Q: A lone tryptophan stands out among the histidines and acidic residues of this site. What protein is it part of?

Target sequence: MGLKLDLHTHCYEATLSTDVDAIKKIVNAVKARNLDGVAITEHIDKDYGYRVKEIVEEHFDNAILIIPGQEMNTDLLHVQVVELYISDNTIFRFVAHPYHVTDFSRYVAAHADELHGVEIENFQHRWEMNQIDKHRIQAIAVEHGLMLLTNSDAHSLDDIGRYYNEVDLEELYMRIAQKRCQDTSNER

Starting minibinder: MKISLEEAERILRAFAEAFADKYIAKARETDDPEKKRYYRGKFYEDASYAFEALVPLLESEEEKERLKKLLFKLLKKYNKIFERQ

Computed backbone of the complex, before any changes:
Amino acid sequence: MGLKLDLHTHCYEATLSTDVDAIKKIVNAVKARNLDGVAITEHIDKDYGYRVKEIVEEHFDNAILIIPGQEMNTDLLHVQVVELYISDNTIFRFVAHPYHVTDFSRYVAAHADELHGVEIENFQHRWEMNQIDKHRIQAIAVEHGLMLLTNSDAHSLDDIGRYYNEVDLEELYMRIAQKRCQDTSNER
Amino acid sequence: MKISLEEAERILRAFAEAFADKYIAKARETDDPEKKRYYRGKFYEDASYAFEALVPLLESEEEKERLKKLLFKLLKKYNKIFERQ
């Protein structure tokens, strides 16, 4: 089953509010793009996605799928990672907008066992992403088993869903499980 | 190395002002609404990255929470200025 999901959004920054009326605007924006759901991946408040999920469940009859998450800095200046909190103890991690390809390559070399995806398209950073050799990103993704993602990185309601994925949730789980099985199998 | 909350607040305000000045000027140079939103997004990202760099330098969770409240205040302040572009 393929879902239309934008897996990288900053909805608190889009609305600057946590109330039910702000969350209604998020729901309406997602529906206007004919998406099945979004991941809410704030820089600052990792709990905002959970609050949105709760409000959608309680006040909007689960009209859209909400995946809580967070976008985080790493030890490499030009590398950010998004975590998607799929369920308890199940985290899907992807590298966001890797337009600094050298740092991306270094980060993946050091952290491949805990990475499941990489953005090949990012609407907020589309000009930067269009200036790099995407074949290098794709080759690294193939080598390390990373899912290619296309997301908006929306900071406004108008940009939610400008890019999105058709995603089988089972593939997200499979990619996580595959890395866990490889880690166990490589015990030395 | 740790720094005081007062020093972190001063640094965050200085970076947020510098980023806002930069991106508001760039947004003013175009009539394209998508480009204006791009620069507003760049401001939010850079301000957030500055915050994330400062948080580990604070001693307590109370100080981190107070710095977070300052960041949200600054985002709201500059968002109003971006909206008037």
């Amino acid at each position: 089953m393929g879902l239309k999901l934008d897996l990288h959004t900053h909805c608190y920054e889009a609305t600057l509010s946590t109330d039910v009326d702000a969350i209604k605007k998020i729901v309406n924006a997602v529906k206007a793009r004919n998406l099945d759901g979004v991941a809410i991946t704030e820089h600052i408040d990792k709990d905002y996605g959970y609050r949105v999920k709760e409000i959608v469940e309680e006040h909007f009859d689960n009209a859209i799928l909400i995946i809580p998450g967070q976008e985080m800095n790493t030890d490499l200046l030009h590398v950010q990672v998004v975590e998607l909190y799929i369920s308890d103890n199940t985290i899907f991690r992807f590298v966001a907008h890797p337009y600094h390809v050298t740092d991306f390559s270094r980060y993946v070399a050091a952290h491949a066992d805990e990475l499941h995806g990489v953005e090949i398209e990012n609407f907020q950073h589309r000009w930067e992403m269009n200036q790099i050799d995407k074949h290098r990103i794709q080759a690294i993704a193939v080598e390390h088993g990373l899912m290619l993602l296309t997301n908006s990185d929306a900071h406004s309601l108008d940009d939610i869903g400008r890019y999105y994925n058709e995603v089988d949730l089972e593939e997200l789980y499979m990619r996580i499980a595959q890395k866990r099985c490889q880690d166990t199998s490589n015990e030395r | 190395m740790k720094i005081s909350l007062e020093e972190a607040e001063r640094i965050l305000r200085a970076f947020a002002e510098a980023f806002a000045d930069k991106y508001i000027a760039k947004a003013r140079e175009t009539d394209d609404p998508e480009k204006k939103r791009y620069y507003r997004g760049k401001f939010y990202e850079d301000a957030s990255y500055a915050f994330e760099a400062l948080v580990p330098l604070l001693e307590s969770e109370e100080e981190k929470e107070r710095l977070k409240k300052l960041l949200f205040k600054l985002l709201k302040k500059y968002n109003k200025i971006f909206e008037r572009q």

A: A bacterial PHP domain-containing protein, which the binder meets with its second and third helices. The structures and binding changes are all computed, not measured. Each candidate makes swaps in the template, the best binder so far.

Q: What's the verdict on leucine in place of Glu45, with threonine in place of Asn79?

A: Unfavourable, with far weaker predicted binding. On helix 2, Glu45 hydrogen-bonds to target His125 and lies against His155, whereas leucine only grazes the site. Binder Ser48 also loses its bond to target Glu13. Threonine still meets target Leu16, so the lost polar contacts are the likelier cause.

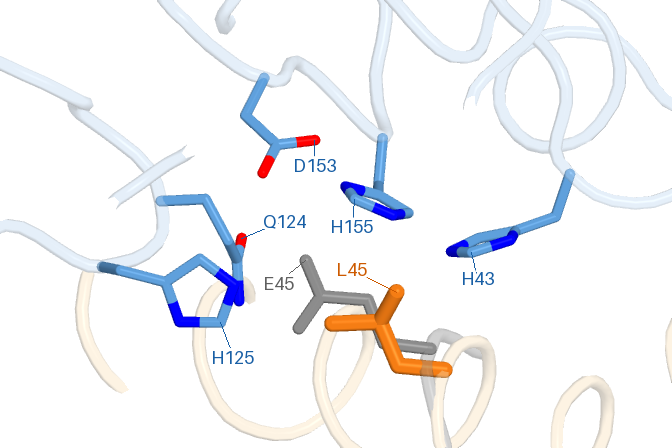
Leucine (orange) in place of Glu45 (gray), with target His43, His125 and His155 in blue. Each close-up shows one of several predicted models, with close polar atoms joined by dashes; the text follows the consensus of the predictions, so the two can differ.

Q: True or false: lysine in place of Arg37, with glutamine in place of Glu52, would favour binding.

A: True, as modelled, and this becomes the template. Lysine keeps the salt bridges to target Asp158 and Asp159. Glutamate bonds to target His43 and Asn73, while glutamine reaches their backbones and that of Glu71, and rests against Met72. Its amide can donate hydrogen bonds, which may suit exposed backbone.

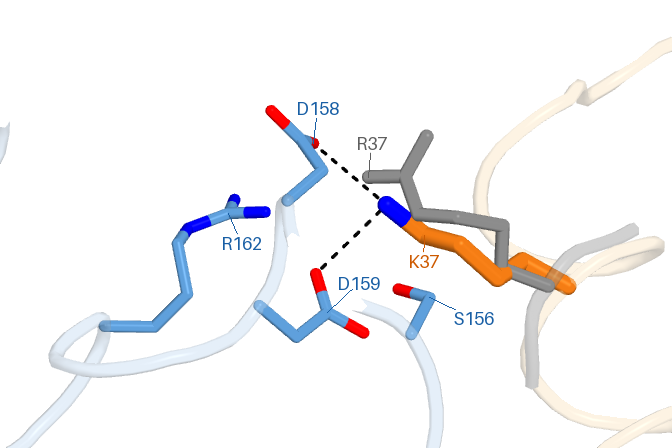
Lysine in place of Arg37, with target Asp158, Asp159 and Arg162.

Q: Would histidine in place of Lys37, with leucine in place of Tyr38, help or hurt?

A: Hurt, and badly, the prediction says. Histidine trades the salt bridges for hydrogen bonds to target Ser156 and Asp159. Leucine stays against target Gln124 and Trp127 but lacks tyrosine's packing and hydrogen bond with Glu128. Either loss could matter.

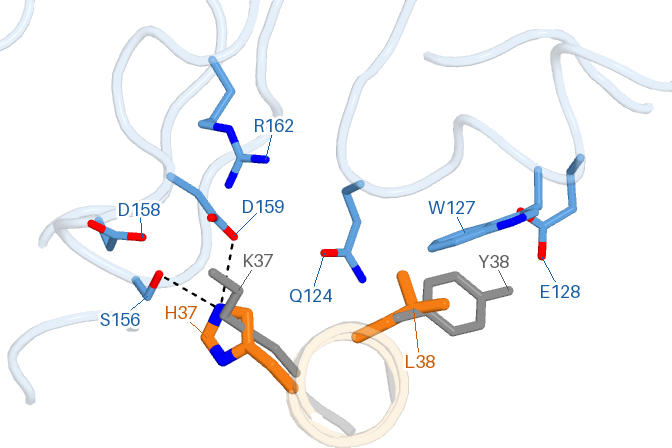
Histidine and leucine in place of Lys37 and Tyr38, with target Trp127, Glu128 and Asp159.

Q: Could aspartate in place of both Glu34 and Tyr49 give a tighter hold?

A: No, a looser hold is expected. Asp34 preserves the salt bridges to target Arg126 and Arg162. Asp49 hardly reaches the target, whereas tyrosine lies against its His43 and Gln80, so the missing ring is the main suspect.

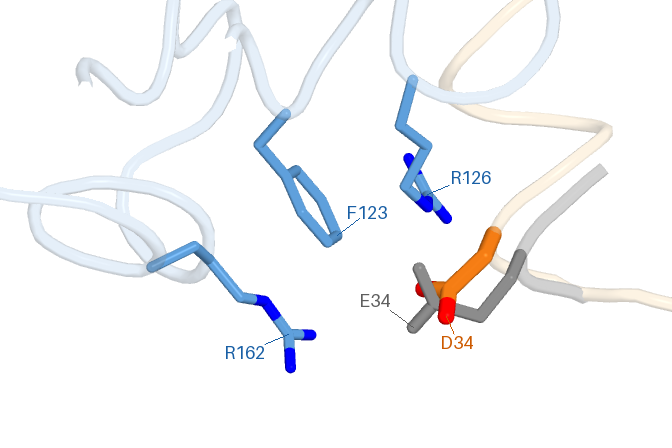
Aspartate in place of Glu34, with target Arg126 and Arg162.

Q: How would you describe the impact of phenylalanine in place of Tyr49, with lysine in place of Phe51?

A: Negative, most likely, going by the model. The ring at 49 shifts from target His43 and Gln80 to Asn73 and Leu77, and its backbone bond to Asn73 disappears. Lys51 replaces nonpolar contact with target Ile44 by a bond to that residue's backbone. The two effects can't be separated here.

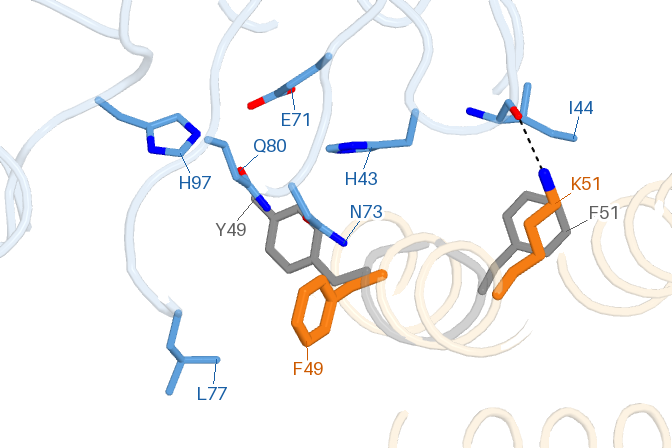
Phenylalanine and lysine in place of Tyr49 and Phe51, with target Ile44, Asn73 and Gln80.

Q: What's the verdict on leucine in place of Tyr44, with phenylalanine in place of Leu75?

A: Favourable: predicted binding improves, and both swaps join the template. Leu44 keeps tyrosine's contacts with target Glu13 and His155. On helix 3, Leu75 merely brushes target Leu16, but phenylalanine settles against Leu16 and Glu13. The larger ring plausibly fills spare room, though neither swap is tested alone.

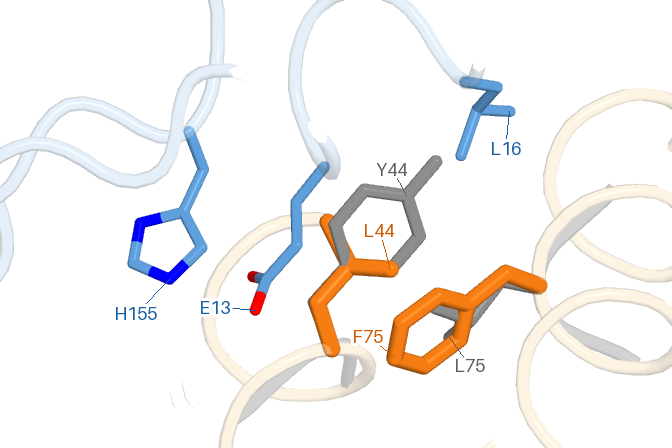
Leucine and phenylalanine in place of Tyr44 and Leu75, with target Glu13, Leu16 and His155.

Q: True or false: tyrosine in place of Phe72, with arginine in place of Lys73, would favour binding.

A: False; computed binding is about the same, so the template stands. Either ring at 72 sits against target Tyr12 and Ile44, and neither residue at 73 makes lasting contact.

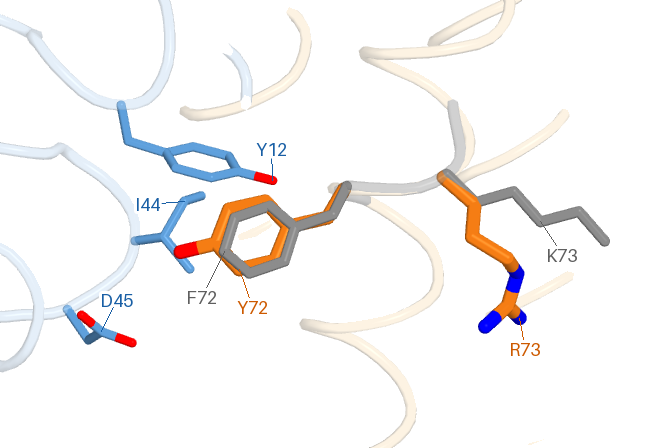
Tyrosine and arginine in place of Phe72 and Lys73, with target Tyr12 and Ile44.

Q: Would arginine in place of Lys37, with tyrosine in place of Phe72, help or hurt?

A: Neither, really, by prediction. Arginine adds packing against target Asp158 and Asp159 but forms the same salt bridges, and Tyr72 again matches phenylalanine's contacts. Either positive side chain seems to serve at 37.

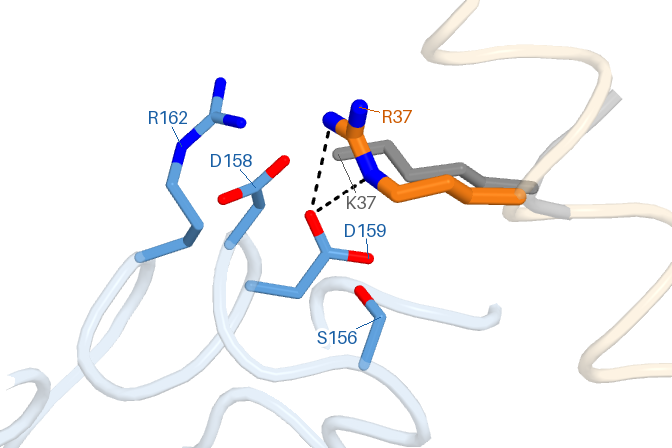
Arginine in place of Lys37, with target Asp158 and Asp159.

Q: Could lysine in place of Gly41, with arginine in place of Tyr49, tighten the hold?

A: No, the modelled hold is far looser. Lysine reaches target Gln124, His125 and His155, where glycine makes little contact. Arginine leaves target His43 and bonds to Asn73 and the Leu77 backbone. These gains don't explain the drop, but binder Tyr38 loses its grip on target Gln124, perhaps through crowding.

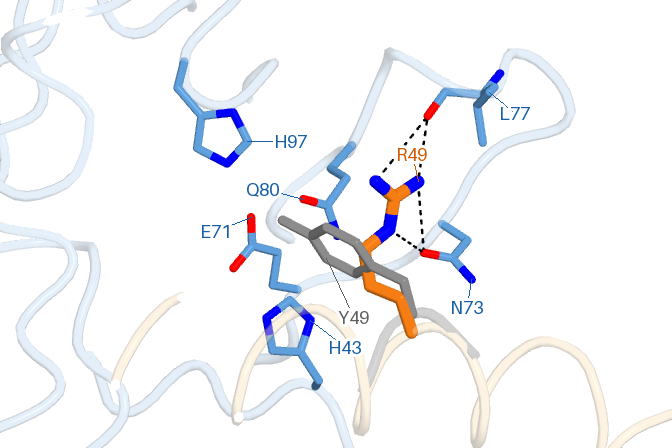
Arginine in place of Tyr49, with target Asn73, Leu77 and Gln80.

Q: What is the impact of histidine in place of Gln52, with tyrosine in place of Lys76?

A: Negative, most likely, as computed. Histidine keeps the bond to target His43's backbone but loses those to Glu71 and Asn73, perhaps because a rigid ring can't match glutamine's reach. Tyr76 only skims target Leu16, which lysine rests against.

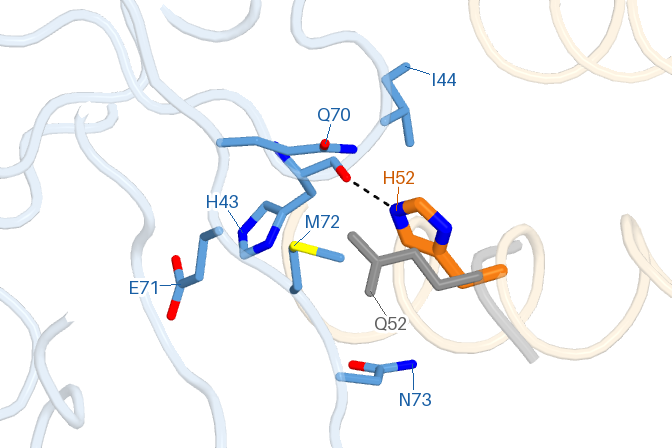
Histidine in place of Gln52, with target His43, Glu71 and Asn73.

Q: What's the verdict on arginine in place of Tyr38, with methionine in place of Glu45?

A: Unfavourable, with much weaker binding predicted. Arginine gains a salt bridge to target Glu128 but gives up tyrosine's packing there and on Gln124. Methionine covers target His125 and His155 without glutamate's hydrogen bond, suggesting that bulk alone may not satisfy these histidines.

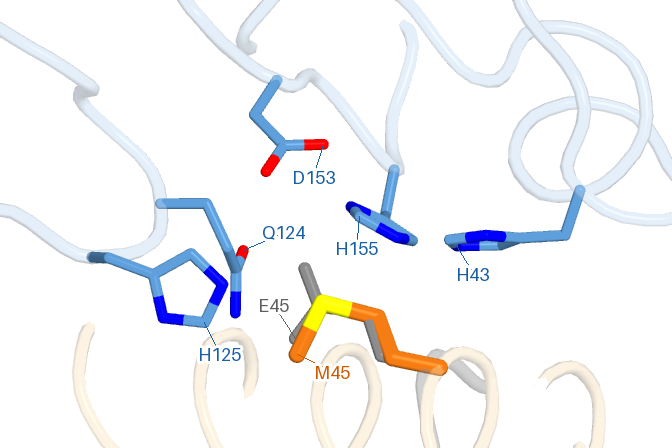
Methionine in place of Glu45, with target His125 and His155.

Q: True or false: leucine in place of Phe51, with tyrosine in place of Lys76, would favour binding.

A: False; little change is expected. Leucine still meets target Ile44, and this time Tyr76 keeps the contact with target Leu16. That tolerance points to His52 as the likelier problem in the earlier pairing.

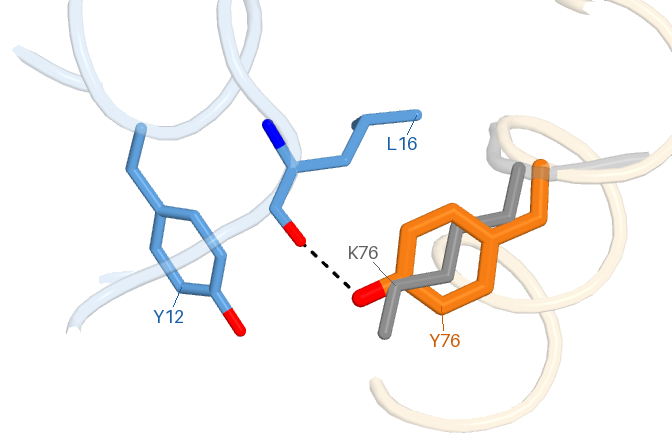
Tyrosine in place of Lys76, with target Tyr12 and Leu16.

Q: Would glycine in place of Phe51, with methionine in place of Phe72, help or hurt?

A: Neither, really, in the model. Both positions largely let go of target Ile44, while methionine stays on Tyr12. These rings appear dispensable, so lost packing at 51 is a poor explanation for the earlier Lys51 candidate's decline.

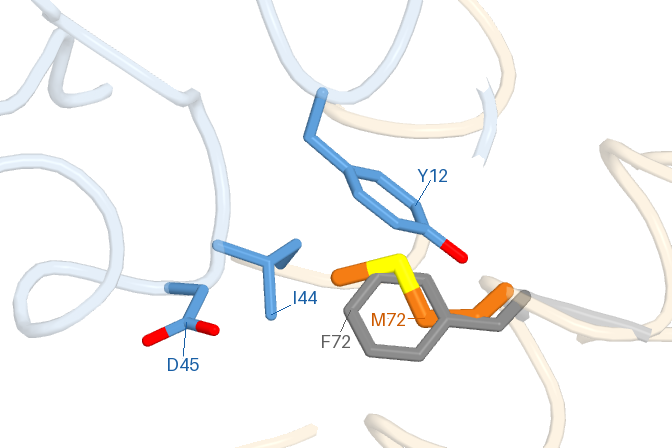
Methionine in place of Phe72, with target Tyr12 and Ile44.

Q: Could isoleucine in place of both Glu34 and Arg40 give a tighter hold?

A: No, a looser one is predicted. Position 34 loses its salt bridges to target Arg126 and Arg162, and position 40 its hydrogen bonds to the target backbone at Glu13 and His155. A nonpolar side chain can supply neither.

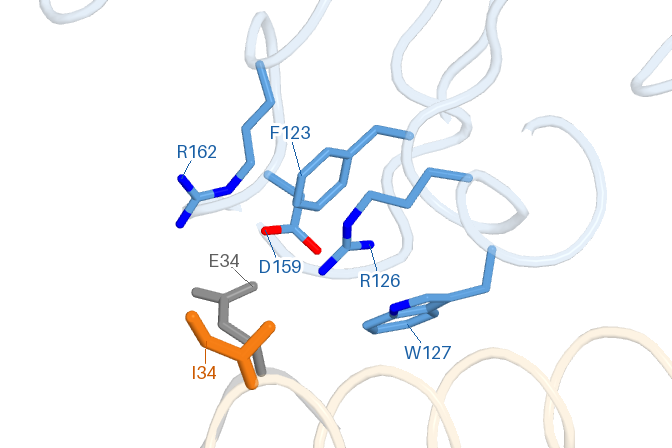
Isoleucine in place of Glu34, with target Arg126 and Arg162.

Q: How would you describe the impact of proline in place of Lys37, with glutamate in place of Tyr38?

A: Strongly negative, the prediction suggests. Proline abandons target Asp158 and Asp159 and may distort helix 2. Glutamate scarcely touches target Gln124 and Trp127, where tyrosine fits closely, and could be repelled by Glu128.

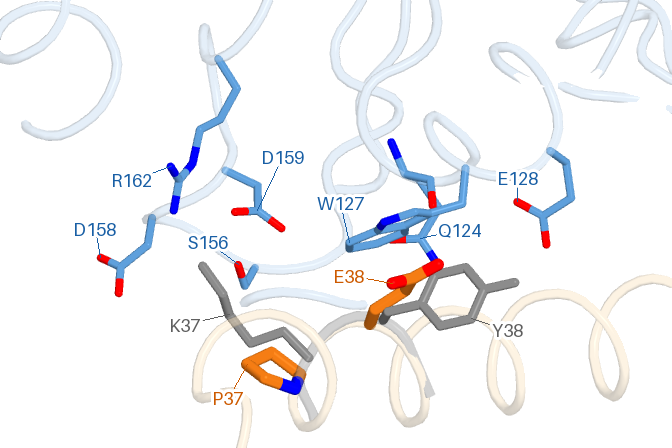
Proline and glutamate in place of Lys37 and Tyr38, with target Trp127, Glu128, Asp158 and Asp159.

Q: Which design comes out best?

A: The one carrying Lys37, Leu44, Gln52 and Phe75. It is predicted to bind far better than the starting design, with a confidently modelled interface.

Final sequence: MKISLEEAERILRAFAEAFADKYIAKARETDDPEKKKYYRGKFLEDASYAFQALVPLLESEEEKERLKKLLFKLFKKYNKIFERQ

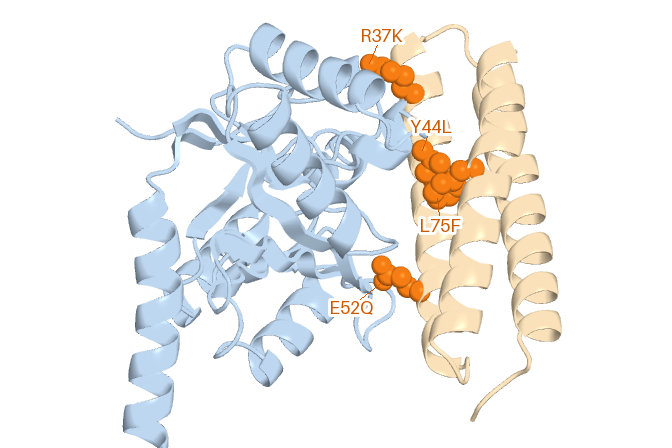
The final complex, with the target pale blue, the binder pale orange and the changed side chains as orange spheres.

Q: So what does this target want from a binder?

A: Since the swaps come in pairs, individual roles are inferred. On helix 2, the predictions favour an acid at 34 facing target Arg126 and Arg162, lysine or arginine at 37 facing Asp158 and Asp159, and tyrosine at 38 against Gln124, Trp127 and Glu128. They also favour binder Glu45 bonding to target His125, binder Tyr49 against target His43 and Gln80, and donors to the target backbone: arginine at 40 and glutamine at 52. On helix 3, they favour phenylalanine at 75 over target Glu13 and Leu16, alongside helix 2's Leu44.

Binder positions 51, 72, 73 and 76 look more forgiving. The predictions argue against removing the positive charge at 37, replacing the tyrosines at 38 and 49, making 45 or the pair at 34 and 40 nonpolar, and possibly putting a long side chain at 41.